How does a helical binder hold on to a surface that mixes charges, hydroxyl groups and exposed backbone with the rings of a histidine and a tryptophan? That is the problem posed by this site on a DUF4364 domain-containing protein from Acidobacteriota.

The target sequence: MDVYRKILVKLYEVTGGKQSNTVDFIDLVKGEGFYPSYDDILKQLTESAWITETSKQDSVQITHWGVKEAKKALAGGGVNSRELERNANRLKSEIKEFLVMTEEFVADLSEEKFKEVDKKLAVVKKAIDKLKPNF

The starting minibinder, of 82 residues: NNLSKEEQRLYREALIVIQKNLIRRIKELIAKSGGKNEELKNTLREAEQILEVLEKGPDLKKMERLAAQQKKIQAEVARQAQ

Computed backbone of the complex, before any changes:
Amino acid sequence: MDVYRKILVKLYEVTGGKQSNTVDFIDLVKGEGFYPSYDDILKQLTESAWITETSKQDSVQITHWGVKEAKKALAGGGVNSRELERNANRLKSEIKEFLVMTEEFVADLSEEKFKEVDKKLAVVKKAIDKLKPNF
Amino acid sequence: NNLSKEEQRLYREALIVIQKNLIRRIKELIAKSGGKNEELKNTLREAEQILEVLEKGPDLKKMERLAAQQKKIQAEVARQAQ
């Protein structure tokens, strides 16, 4: 996670995601150990529209775009985001296979084909269950 | 940029005019949506915050950041207006 998203996530945490909460941004950036980069961090987060500066010097509020980006960063710490995407793609693949099996059952209304459909439904459910903890 | 105090004041006044027009446009889009577009409502709140800050007389560096943020909001509003 880059420094900009690290600071944004911390801002999200201290505000609880509430856009009305005002935070001393110098203290936040200093507390995270990035004070030498303060001007750059302020510039980048403001220009990305993830934060809004207030009339009080060095005070900021998180925007709704900043909340969305912070949640994305938290949910998808690099490895977790790739895993989430893989699991979502796996579910898509399993649903496609399930559809094919139901079509085969319609063409052959046998106990054997029905058991195959029933078995595949369990696989689809397991794929959904892998995604549930992320939501 | 090394602007005189008068030039900085004129710059701020221009940003304020642009921001007031932007807020009016956002309010019009919200009204057309029947008040149901939460994205635009959040954008409006944030745009009003920028106006408040501009009216308090920010220094040049802060005005430049606010101007950049104003451009981002203009682009988002244009995208939502289709």

Every structure and outcome here reflects how a computer model sees the interface, and none is a laboratory measurement. Each step alters the best design so far, called the incumbent.

What follows from swapping binder Glu38 to Pro, at a position in the second helix with no lasting target contact? The calculation disfavors it. Binder Lys72 gains contact with target Trp65, but binder Glu39 loses its hydrogen bond to that ring, and binder Gln69 leaves target Thr46. Proline lacks a backbone amide hydrogen and probably disturbs the helix.

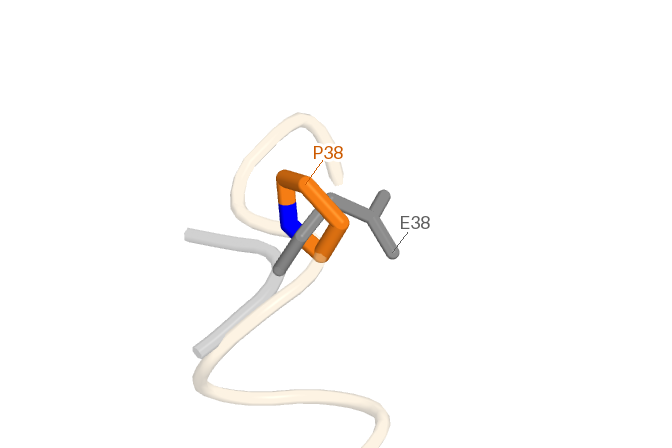
Binder Glu38 to Pro, with the old side chain gray and the new orange; target residues, blue in close-ups, are too distant to appear. Each close-up shows one of several predicted models, with close polar atoms joined by dashes; the description keeps to bonds found in a majority of the models.

Binder Lys62, in the third helix, lies against target Glu53 and hydrogen bonds to the backbone of Thr54. What does Lys62 to His do? It is predicted to diminish binding sharply, and the model finds no reliable placement for the binder. Histidine is shorter and mostly neutral, so it likely supplies neither the reach nor the charge for this acidic spot.

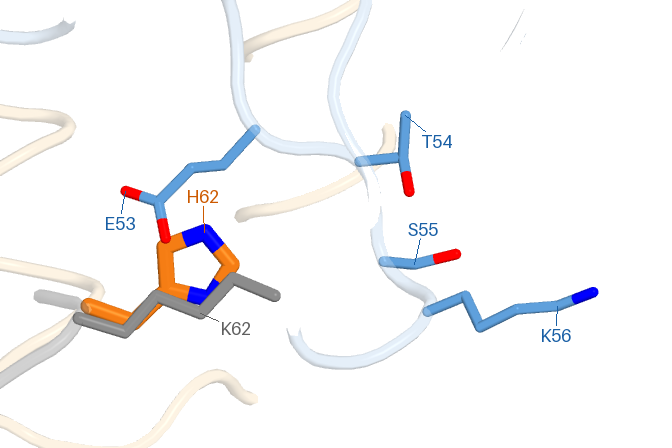
Binder Lys62 to His, with target Glu53, Thr54, Ser55 and Lys56.

How does binder Asn42 to Asp fare, given that the asparagine rests on target His64? This swap is favored by the calculation and enters the incumbent. Asp42 touches the same histidine, so the contacts alone do not explain the gain. A carboxylate may suit the imidazole better than a neutral amide does.

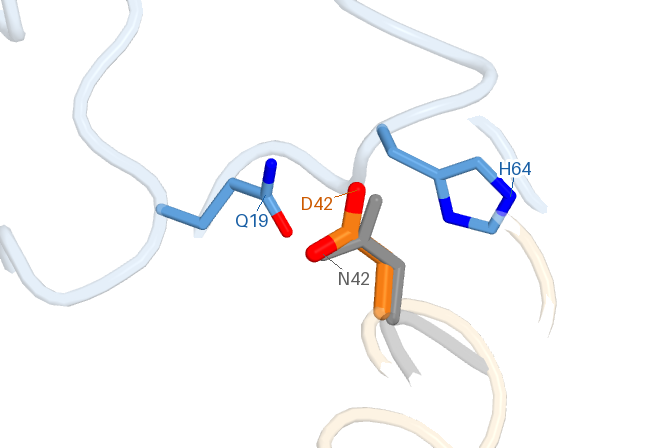
Binder Asn42 to Asp, with target Gln19 and His64.

What if the binder takes both Asp42 to Ala, beside target His64, and Lys62 to Arg, beside target Glu53 and Thr54? By the model, the variant is less likely to bind. Ala42 still meets His64, while Arg62 keeps the backbone hydrogen bond and forms a salt bridge with Glu53. Binder Lys56 gains contact with target Ser55, and binder Arg45 loses a hydrogen bond to target Gln19. Either swap could be responsible, but a new salt bridge evidently does not guarantee a better design.

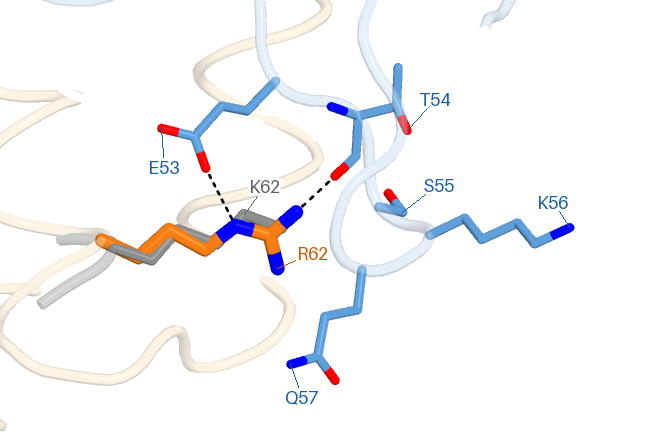
Binder Lys62 to Arg, with target residues Glu53 through Gln57.

Binder Glu39 touches target His64 and pairs with target Lys68, while binder Lys72 sits against target Ala49. What comes of Glu39 to Gln together with Lys72 to His? The pair is disfavored by the calculation. His72 reaches target Ala49 and Trp65, but Gln39 loses the salt bridge and only grazes His64, which also loses its hydrogen bond with binder Thr43. The losses around His64 may outweigh the added ring contact, though neither swap is tested alone.

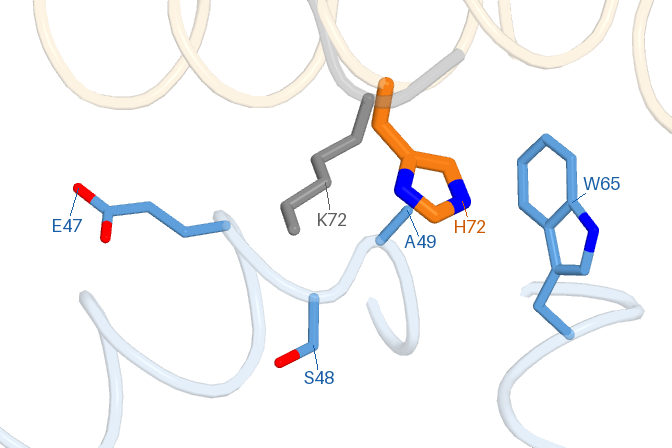
Binder Lys72 to His, with target Glu47, Ser48, Ala49 and Trp65.

Binder Arg65 stretches across target Leu42, Lys43 and Thr46 and forms a salt bridge with Glu53. What is the effect of Arg65 to Asp? Binding becomes far less likely, by the model, and no convincing complex emerges. Aspartate is probably too short to cover that surface, and it puts a negative charge near the target's glutamate.

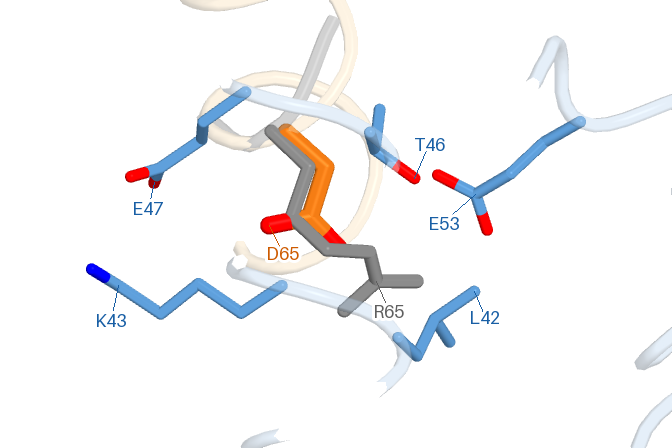
Binder Arg65 to Asp, overlaid beside target Leu42, Lys43, Thr46, Glu47 and Glu53.

With Asp42 now in the binder, how does Lys62 to His turn out, where the lysine still contacts target Glu53 and Thr54? Once again the calculation strongly disfavors it and cannot settle the binder in place. The gain near target His64 apparently cannot make up for a loss in this part of the site.

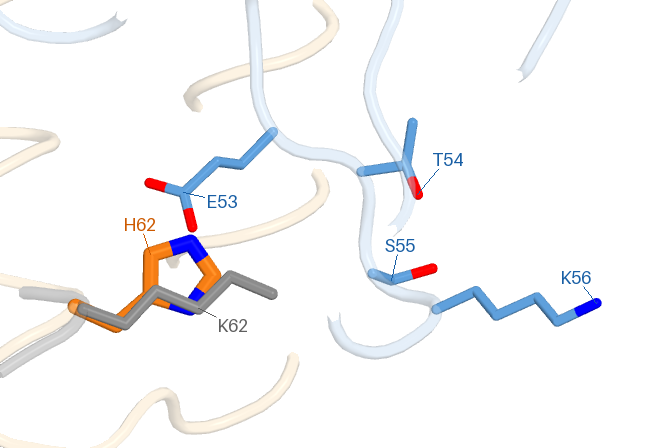
Binder Lys62 to His, shown with target residues Glu53 through Lys56.

Binder Glu46 lies against target Thr63 and His64, hydrogen bonding to both the backbone and the side chain of the histidine. What happens when Glu46 to Ala is combined with Arg65 to Ile, which replaces the binder's salt-bridge partner for target Glu53? Predicted binding is greatly diminished, with no dependable arrangement of the two chains. Neither new side chain can make the old polar bonds, a plausible cause, although their shares of the loss cannot be separated.

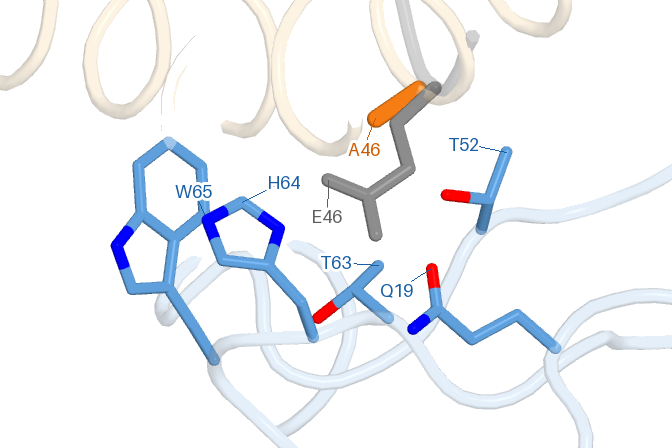
Binder Glu46 to Ala, overlaid beside target Gln19, Thr52, Thr63, His64 and Trp65.

Binder Gln49 touches target Thr52, whereas binder Gln70 has no regular partner on the target. Where do Gln49 to Ile and Gln70 to Ile lead? Together they are predicted to boost binding, and both are carried forward. Ile49 stays on Thr52, and Ile70 remains without a steady contact. Isoleucine may fit the threonine's methyl group better, or the swaps may firm up the binder itself; this step does not tell which one helps.

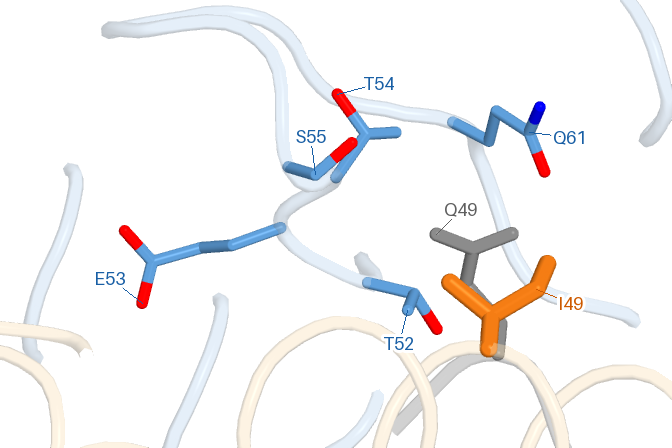
Binder Gln49 to Ile, with target Thr52, Glu53, Thr54, Ser55 and Gln61.

What about binder Glu46 to Val alone, at the position that contacts target Thr63 and hydrogen bonds to His64? The calculation disfavors it by a wide margin. The binder docks differently, with Val46 against target Ile95, Lys96 and Leu99. Valine's side chain cannot accept hydrogen bonds, which suggests that the glutamate's bonds help determine where the binder sits.

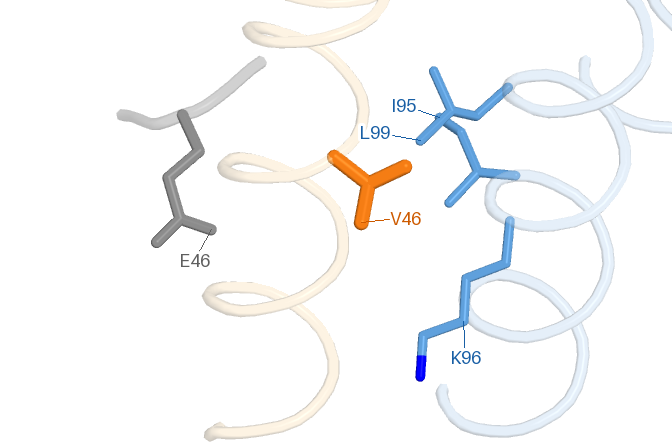
Binder Glu46 to Val, overlaid beside target Ile95, Lys96 and Leu99.

Binder Arg45 makes only glancing contact with target Gln19 in the incumbent. How does the design respond to Arg45 to Ser? It is much less likely to bind, by the model. Ser45 has no persistent target contact, and the binder shifts: its Thr43 loses the hydrogen bond to target His64, its Glu46 no longer packs against that residue, and its Gln69 leaves target Ala49. The arginine's faint contact does not explain so large a change, but serine's lower preference for helices may contribute.

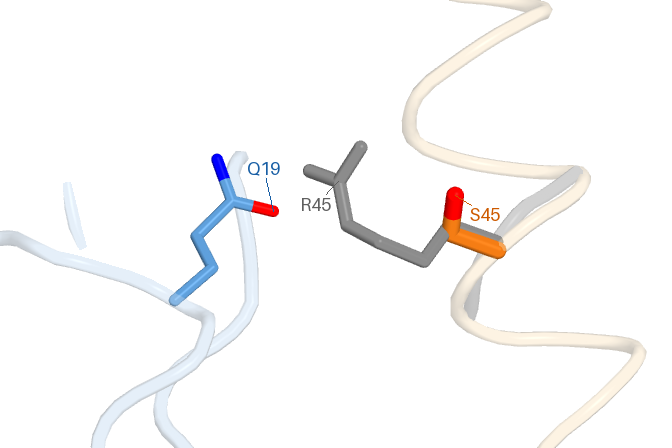
Binder Arg45 to Ser, with target Gln19.

Binder Lys62 and Arg65 both engage target Glu53, with the lysine also bonding to target Thr54 and the arginine touching target Leu42 and Lys43. What results from Lys62 to Arg plus Arg65 to Glu? The combination is heavily disfavored by the calculation, which yields no trustworthy docking. As with aspartate, an acid at position 65 likely repels Glu53. Arginine at 62 does not compensate and may carry a cost of its own.

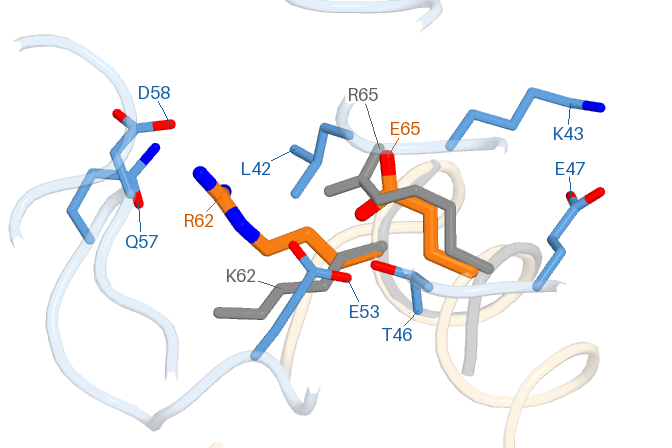
Binder Arg65 to Glu and Lys62 to Arg, overlaid beside target residues including Leu42, Lys43, Glu53 and Asp58.

What does binder Lys62 to Ala do at the contact with target Glu53 and the Thr54 backbone? The model predicts severely diminished binding and leaves the binder's position uncertain. A methyl group offers neither charge nor a hydrogen bond donor. Taken with the histidine and arginine variants, this suggests that holding the pose takes a long, positive side chain here.

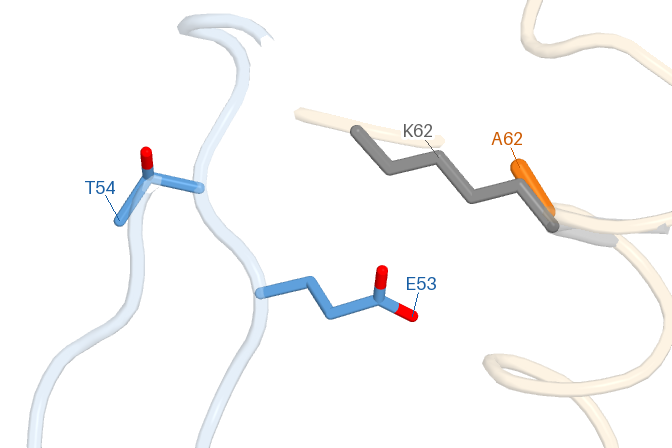
Binder Lys62 to Ala, overlaid beside target Glu53 and Thr54.

Binder Leu66 just brushes target Glu53. How does Leu66 to Met compare? The calculation favors it, making this the new incumbent. Met66 has no sustained contact with the target, so the interface offers no direct explanation. Its flexible, unbranched chain may simply settle more easily among its neighbors in the binder.

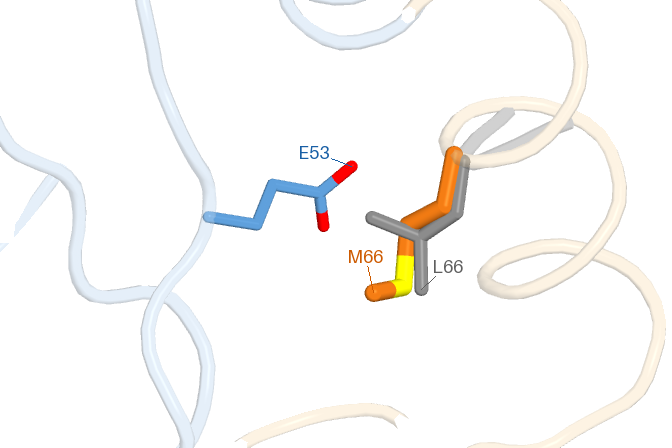
Binder Leu66 to Met, with target Glu53.

Binder Glu39 forms a salt bridge with target Lys68, and binder Thr43 hydrogen bonds to target His64. What is the outcome of Glu39 to Val with Thr43 to Ile? By the model, this variant is far less likely to bind. It adopts another pose, with Val39 on target Ala88 and Lys92, and Ile43 on target Leu91, Lys92 and Ile95. Replacing two polar groups a helical turn apart may create a greasy patch that suits a different surface.

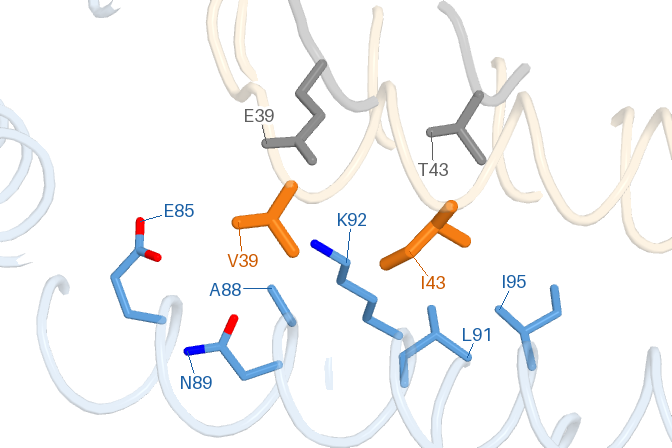
Binder Glu39 to Val and Thr43 to Ile, overlaid beside target residues including Ala88, Leu91, Lys92 and Ile95.

And what of binder Thr43 to Ile by itself, again replacing a hydrogen bond partner of target His64? It is predicted to boost binding and joins the incumbent. Ile43 nestles against target His64 and Trp65, while binder Val53 loses touch with target Ser55. Nonpolar contact with the rings seems to be worth more than the hydrogen bond. The comparison also points to Val39, at least alongside Ile43, as the cause of the previous step's loss.

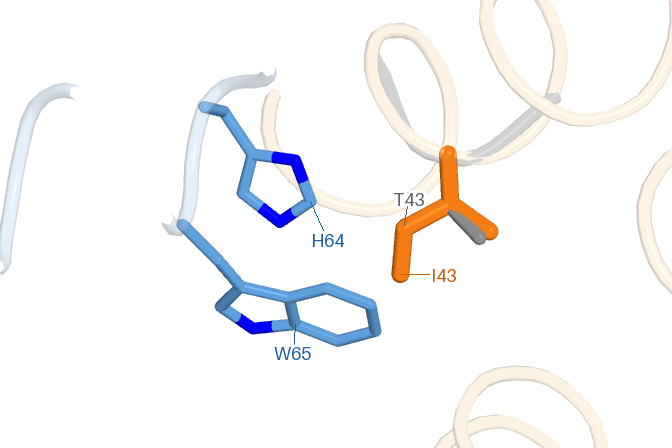
Binder Thr43 to Ile, with target His64 and Trp65.

The best design overall carries Asn42 to Asp, Thr43 to Ile, Gln49 to Ile, Leu66 to Met and Gln70 to Ile. The calculation favors it greatly over the start and models its interface with confidence.

Its sequence: NNLSKEEQRLYREALIVIQKNLIRRIKELIAKSGGKNEELKDILREAEIILEVLEKGPDLKKMERMAAQIKKIQAEVARQAQ

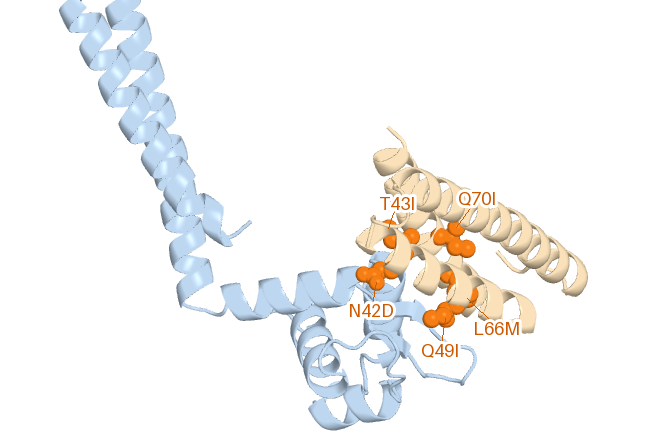
The whole final complex, with the target pale blue, the binder pale orange and the side chains that differ from the start as orange spheres.

The predictions favor a binder with two polar anchors. One is Glu46, which hydrogen bonds to target His64, with Glu39 and Asp42 as acidic neighbors on the binder. The other is the long, positive pair Lys62 and Arg65, which between them engage target Glu53 and the Thr54 backbone. Binder Gln69 adds hydrogen bonds to target Ile51 and Thr52, though no swap tests it.

Around these anchors, the model prefers isoleucine at binder position 43, against the rings of target His64 and Trp65. It also favors binder Ile49, on target Thr52, when introduced with Ile70, and it prefers binder Arg45 and Met66 despite their scant target contact. What the predictions count against is proline at binder position 38, serine at 45, a shorter neutral residue at 62, an acid at 65, and designs that give up the carboxylate at 39 or 46.